Engineer: The target is an acetyltransferase from Actinomycetota: MDYQQVALTAPEVEPLLTGLRQEYETRYGAGAGDSVLDVEPQEFEAPTGAFVVLMDGDRTVAGGGLRRIDDETVEIKRMWTNPDYRRQGHALRLLRELAGLAEQLGYATVRLETGHAQPEALALYRGLGFTEIDSYGPYEHAAAFEFGVDAVTTTPRHSRH

The starting minibinder is: MTENEKLRELLDLWINRISNELEELEKDPEALGLVEYHWQEFDMYVSFLKEVPGVDEEIVKDAAAYFEYVEKTLEEWEKREAQ

Modelled complex:
Amino acid sequence: MDYQQVALTAPEVEPLLTGLRQEYETRYGAGAGDSVLDVEPQEFEAPTGAFVVLMDGDRTVAGGGLRRIDDETVEIKRMWTNPDYRRQGHALRLLRELAGLAEQLGYATVRLETGHAQPEALALYRGLGFTEIDSYGPYEHAAAFEFGVDAVTTTPRHSRH
Amino acid sequence: MTENEKLRELLDLWINRISNELEELEKDPEALGLVEYHWQEFDMYVSFLKEVPGVDEEIVKDAAAYFEYVEKTLEEWEKREAQ
């Protein structure tokens, strides 16, 4: 199975958007899911952005997008993994797929922000090559992370020169 | 502290975090979003553990078992909420 680039409006993305909407409403209450749909689809299109999905037949397995911050920096948005496909490594592979795509688009830095990050999540992202930064979204207590595009490698490669 | 000791401590932090949130879920269904959020990050951690050279296999086994425990616990909770 390989990730494929799609328009945010493609049918393959609908289960992801539905799933994210439901997750937001569960986490943050009624109406919170509307923010998932409040984006300009062209922000996730070449040459400045992208959106990718992984398919198993007609089932959307995972996906997420890249949205430009500036000429050097892109942010990961709308990451989702189908609950029926957990523990198969899809979330980590998605993160690495998006980092590789950010490099192909010419960005040097990838960012992500989370509203609920805890010390254990910080350690996870640092193990994956991310560096914590000051949050940059509307929520002052959100955690934010960035990495240089070259820095995202599999963990075993840290032992090579 | 060794890398395996650090990985065990990190696993324990994930377990404590999610277990406390599961306890809150028993009192308040609105806690589901937070449980699912941290469980998704834990899923990424489990995948990361499998890639760490020299990781103690007991850490990997314990992480996978806890993931299954959370999955089962959420399934049982959902059944009760549907009634």

Analyst: All structures and mutation effects here are computed predictions, not measurements.

Engineer: Is Y45L, in the binder's second helix, tolerated without loss of affinity?

Analyst: No, predicted affinity falls. Tyr45 rests against the target's Leu124, and with leucine there the binder cannot be placed reliably. Leucine is still hydrophobic, so the aromatic ring's reach or shape may be what matters. The starting design remains the parent sequence.

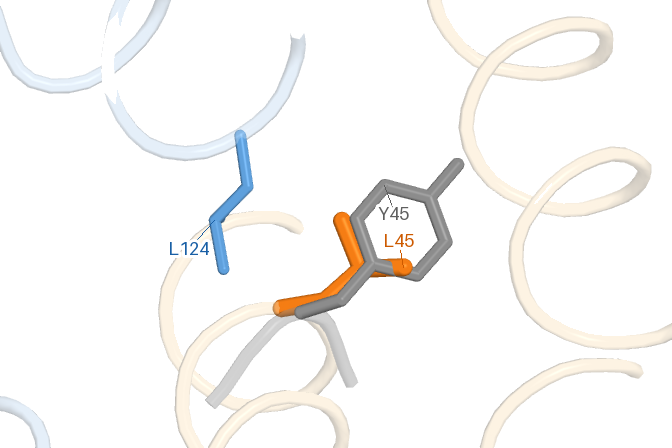
Y45L beside target Leu124, with the old side chain gray, the new one orange and the target's residues blue. These views use one predicted model apiece and draw its polar contacts as dashes; the text goes by what most predictions agree on, which may be fewer bonds.

Engineer: Estimate whether H38Y improves, impairs or maintains binding.

Analyst: It likely maintains predicted binding. In helix 2, His38 hydrogen-bonds to the backbone of target His116, whereas tyrosine lies against target Gln118 and bonds to it. Other contacts disappear, including the bond from binder Glu41 to target Tyr125, so gains and losses may cancel. His38 stays.

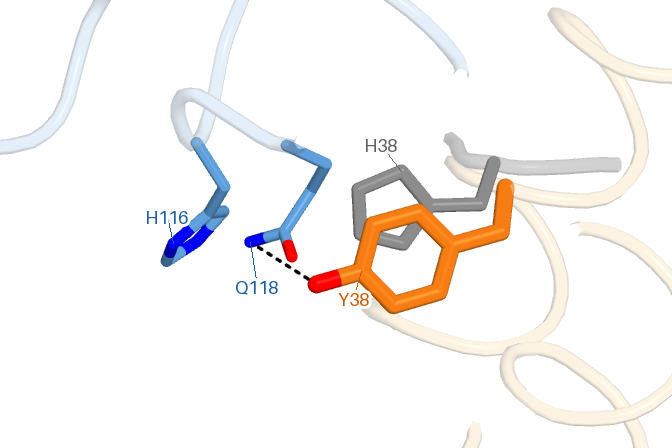
H38Y with target His116 and Gln118.

Engineer: Where does F67D stand relative to the parent sequence?

Analyst: Far ahead in predicted binding. Phe67, in helix 3, lies against target Arg86 and Arg87. Aspartate touches only Arg87, but its negative charge probably suits this positive loop better. Elsewhere, binder Glu30 and Glu36 gain backbone hydrogen bonds to target Thr26 and Arg86, respectively, while binder Leu34 and His38 lose contacts with target His116. F67D is carried forward.

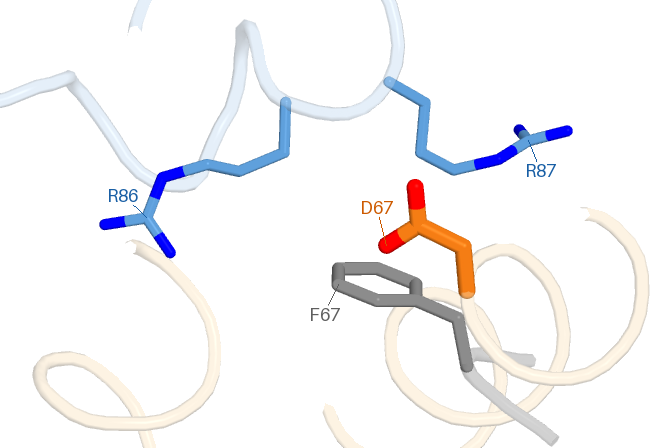
F67D with target Arg86 and Arg87.

Engineer: Is W14F+E41L+F48Y+D67R predicted to bind more strongly?

Analyst: No, it is predicted to bind far more weakly and is set aside. In helix 1, Phe14 keeps tryptophan's contact with target Glu120 but loses Ala121. In helix 2, Leu41 trades hydrogen bonds to target Thr114 and Tyr125 for hydrophobic packing, and Tyr48 leaves target Leu124 while bonding to the Gly127 backbone. Arg67 puts a positive charge beside target Arg87. Repulsion and lost hydrogen bonds are plausible causes, but this candidate isolates neither.

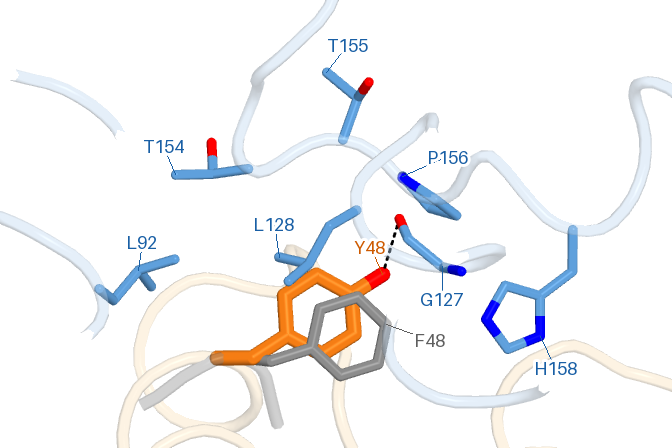
F48Y with nearby target residues, including Leu92, Gly127 and Leu128.

Engineer: Is F48Q tolerated without loss of affinity?

Analyst: No, the predicted loss is large. Phe48 covers a helical patch formed by target Leu124, Gly127 and Leu128, and the glutamine candidate has no dependable binding orientation. A flexible polar amide is probably a poor substitute for a ring on this nonpolar surface. The parent sequence is unchanged.

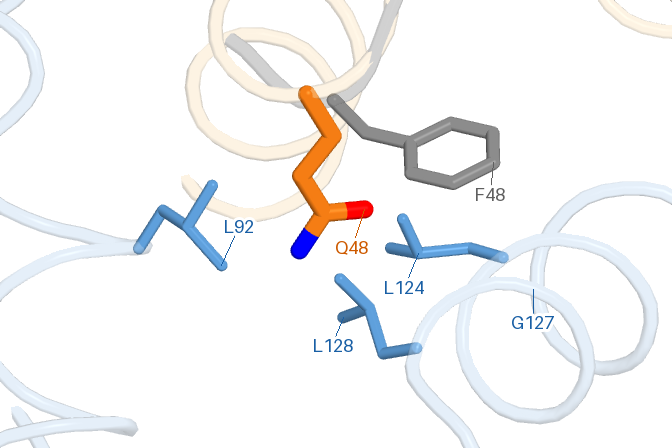
F48Q laid onto the parent sequence's pose, with target Leu92, Leu124, Gly127 and Leu128.

Engineer: Estimate what R17M+G33S+E41G+D67P does to binding.

Analyst: It is expected to impair binding severely and is dropped. The complex is too uncertain to read new contacts from. The mutations remove Arg17's salt bridge to target Glu120, Glu41's hydrogen-bonding group and the negative charge beside target Arg87, while Gly33 only grazes the target to begin with. Glycine and proline can also destabilize helices, so several explanations fit.

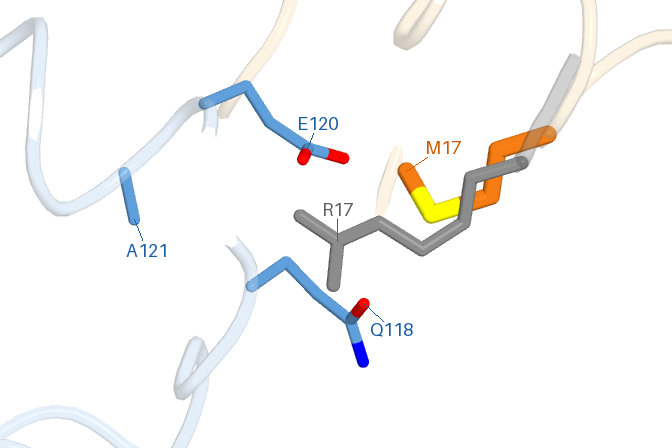
R17M with target Gln118, Glu120 and Ala121.

Engineer: Where does S47A stand against the parent sequence?

Analyst: Behind it in predicted binding, so Ser47 stays. Both serine and alanine at this helix 2 position touch target Leu92, though binder Met44 loses its contact with target Leu128. A small packing shift may be responsible; the contacts at position 47 itself don't explain the result.

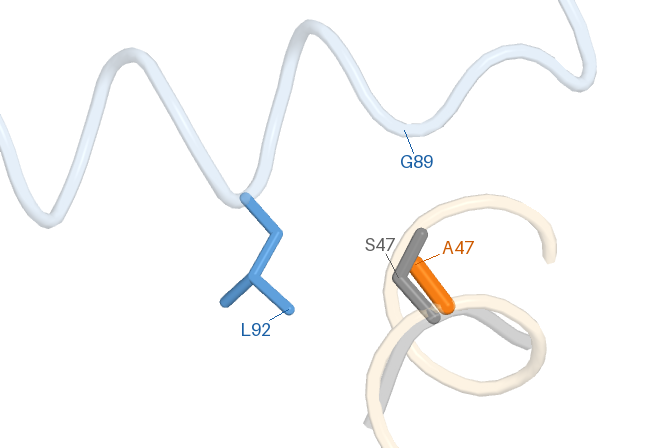
S47A with target Gly89 and Leu92.

Engineer: Is the E68D candidate predicted to bind more strongly?

Analyst: No, its modelled binding is weaker, and Glu68 is kept. Either acid reaches from helix 3 to lie against target Arg87 and form a salt bridge. The shorter aspartate might do so with poorer geometry, but the contacts show no difference.

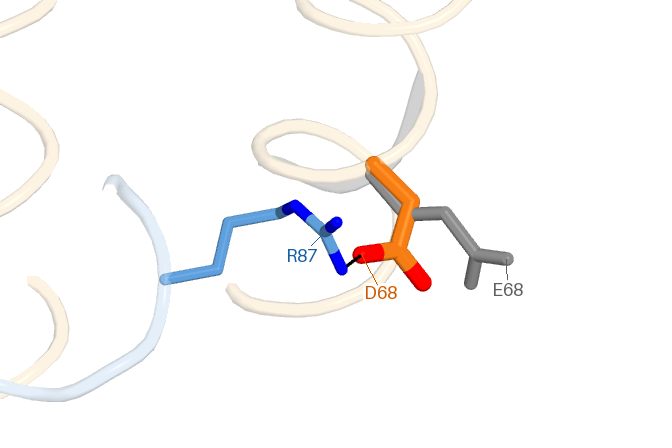
E68D with target Arg87.

Engineer: Can the binder take L10K without losing affinity?

Analyst: No, predicted affinity drops sharply. Leu10, in helix 1, sits against target Glu120 and Ala123. Lysine might seem a natural partner for that glutamate, yet no convincing complex emerges. Perhaps a long, charged side chain is hard to accommodate here, either against the target or within the binder. The mutation is not kept.

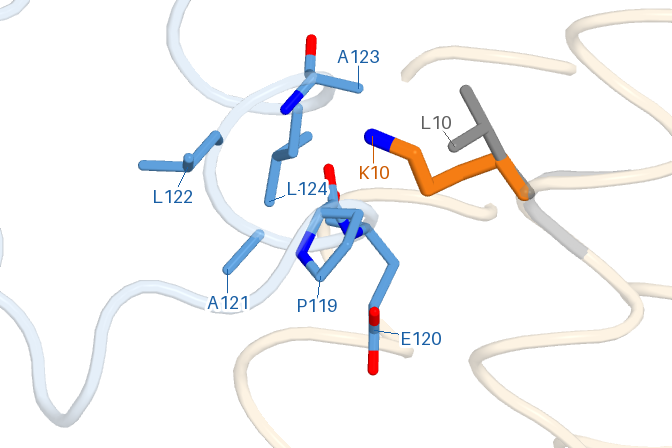
L10K laid onto the parent sequence's pose, with target Pro119 through Leu124.

Engineer: Does E71N improve, impair or maintain binding?

Analyst: It greatly impairs predicted binding and is left out. In the parent sequence, Glu71 in helix 3 forms a salt bridge with target Arg87. Asparagine still touches that arginine but is shorter and uncharged, and the bridge is gone. A new contact between binder Met44 and target Leu95 apparently cannot compensate.

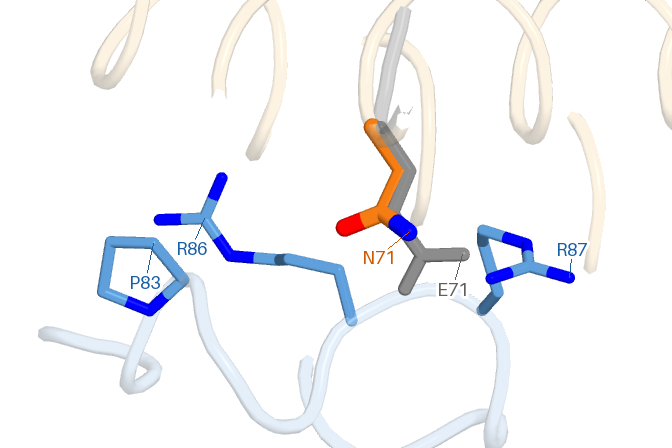
E71N with target Pro83, Arg86 and Arg87.

Engineer: How does Q40S compare with the parent sequence?

Analyst: It falls far behind in the predictions. Gln40, midway along helix 2, fits against target Trp80 and Arg86 and hydrogen-bonds to both the backbone and side chain of Thr81. Serine makes no lasting contact, probably because it is too short, and binder Glu30 and Glu36 lose their contacts too. Polarity without reach seems insufficient, and Gln40 stays.

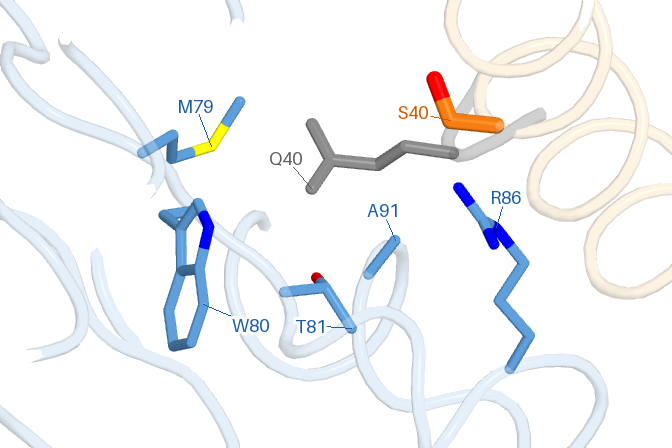
Q40S with target residues including Trp80, Thr81 and Arg86.

Engineer: Is L34E+E36D+Y37K+E41K predicted to bind more strongly?

Analyst: No, computed binding is much weaker, with no reliable placement on the target. In the parent sequence, Leu34 meets target Thr26 and Arg27, and Glu36 meets target Pro83 and Arg86. Binder Tyr37 lies against target Glu23 and Arg27 and, like Glu41, bonds to target Thr114. Losing the ring and reversing Glu41's charge could disrupt this stretch of helix 2, though the mutations cannot be judged separately. None is kept.

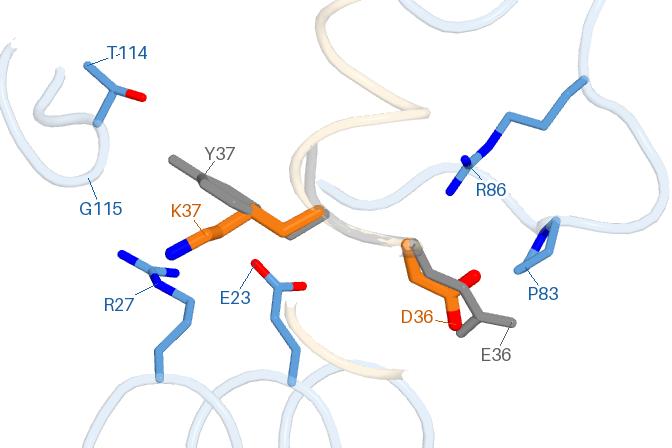
Y37K and E36D laid onto the parent sequence's pose, with target Glu23, Arg27, Pro83, Arg86, Thr114 and Gly115.

Engineer: Is E75K tolerated without loss of affinity?

Analyst: Yes, and predicted affinity even improves. Neither glutamate nor lysine at this helix 3 position touches the target consistently, so contacts don't explain the gain. A longer-range electrostatic effect is one possibility. E75K joins F67D in the parent sequence.

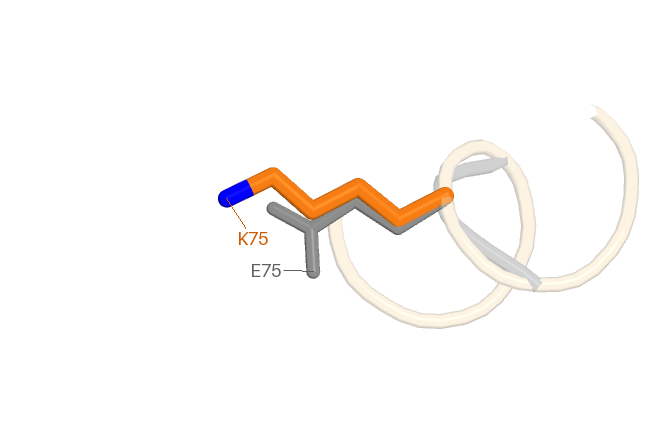
E75K, with no target residue close enough to be drawn.

Engineer: Estimate the effect of R17M on its own.

Analyst: It is expected to impair binding greatly. From helix 1, Arg17 lies along target Gln118 and Glu120 and forms a salt bridge with the latter. Methionine holds on to neither, and binder Leu10 and Trp14 also lose some packing. The charge pair probably helps anchor this helix, and Arg17 is retained.

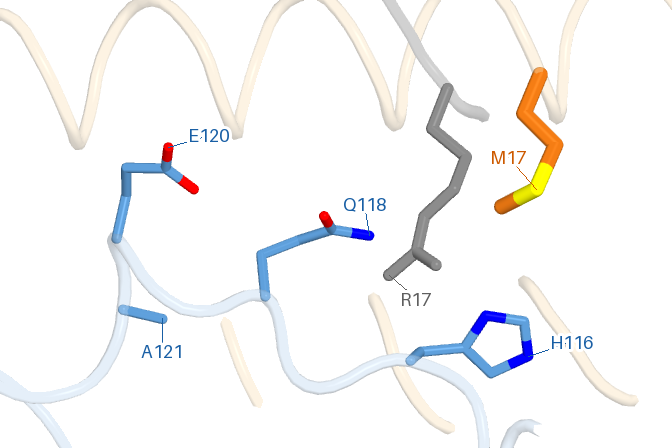
R17M with target His116, Gln118, Glu120 and Ala121.

Engineer: Where does L10A+E36N+F48Y+E71F stand relative to the parent sequence?

Analyst: Ahead in predicted binding, and it becomes the new parent sequence. Ala10 only brushes target Glu120 and Ala123, where leucine packed. Asn36 preserves the contact with target Pro83 and the backbone bond to Arg86. Tyr48 keeps target Gly127 and Leu128 but loses Leu124. Phe71 gives up the salt bridge and lies across target Asp84 and Arg87.

No single mutation can take the credit. Still, a broad ring at position 71 may replace the charge pair in a way asparagine cannot. F48Y also appears in an earlier, much poorer candidate, so its own effect remains unclear.

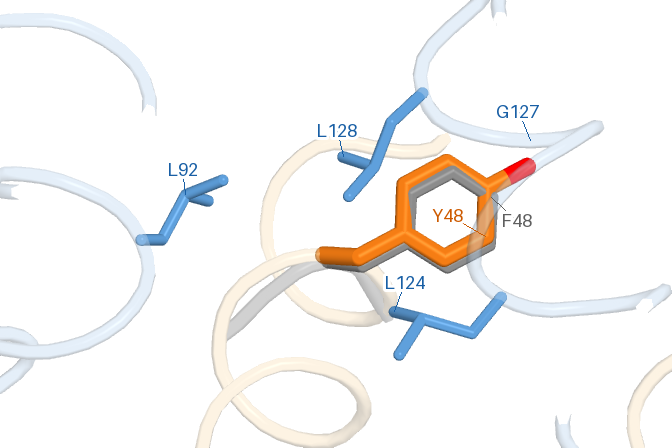
F48Y with target Leu92, Leu124, Gly127 and Leu128.

Engineer: Is D43L predicted to bind more strongly?

Analyst: No, it is predicted to bind far more weakly. Asp43, in helix 2, touches target Arg86 and hydrogen-bonds to the backbone of Arg87. Leucine touches both arginines but offers neither that bond nor a complementary charge. Binder Asn36 and Trp39 pick up contacts on this loop, while the backbone bonds from binder Glu30 and Asn36 disappear. Added packing seems a poor exchange for the polar interaction, so Asp43 stays.

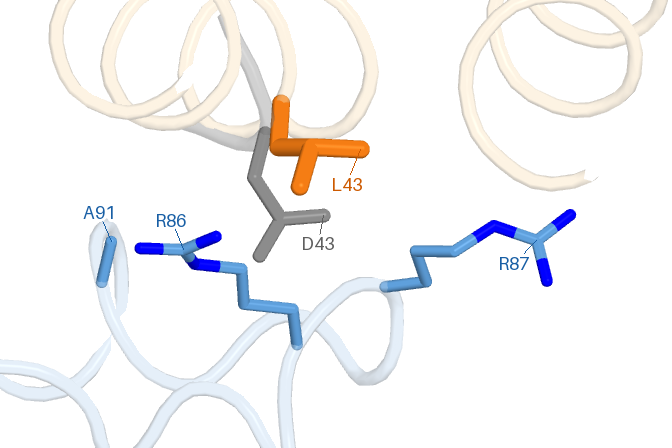
D43L with target Arg86, Arg87 and Ala91.

Engineer: Which candidate is best overall?

Analyst: The one carrying L10A+E36N+F48Y+F67D+E71F+E75K. Its predicted binding is far better than the starting design's, and its interface is modelled with confidence. Its sequence is: MTENEKLREALDLWINRISNELEELEKDPEALGLVNYHWQEFDMYVSYLKEVPGVDEEIVKDAAAYDEYVFKTLKEWEKREAQ

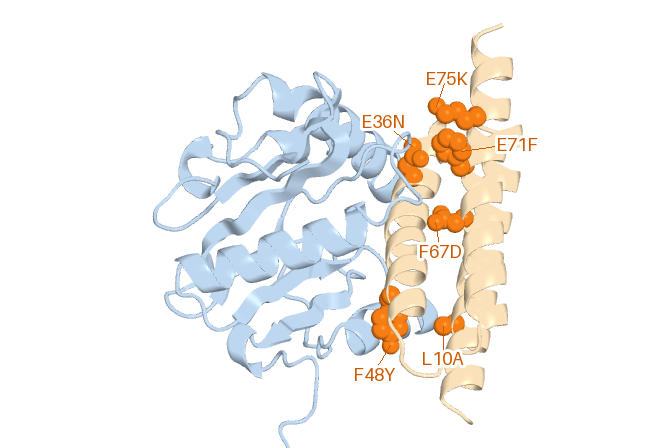
The whole final complex, with the target pale blue, the binder pale orange and side chains that differ from the start as orange spheres.

Engineer: What does this target want from a binder?

Analyst: The predictions favor a helix 2 that combines polar reach with hydrophobic cover. Gln40 reaches target Thr81, and Asp43 bonds to the backbone of target Arg87. Binder Tyr37 and Glu41 bond around target Thr114, though neither is changed alone. Aromatic rings at positions 45 and 48, alongside Met44, cover the patch around target Leu124 and Leu128, and serine is preferred to alanine at 47.

On helix 1, they favor Arg17 paired with target Glu120 and an uncharged residue at position 10. On helix 3, they favor Asp67 and Glu68 near target Arg87, with glutamate or, in the final combination, phenylalanine at 71. Lysine is preferred at 75, and in the final model it forms a salt bridge with target Asp84.

They argue against shortening Gln40 or Glu68, making Arg17 or Asp43 hydrophobic, removing the rings at 45 or 48, and placing lysine at 10 or asparagine at 71. A positive charge facing target Arg87 also looks unfavorable, although that evidence comes only from a combination of mutations.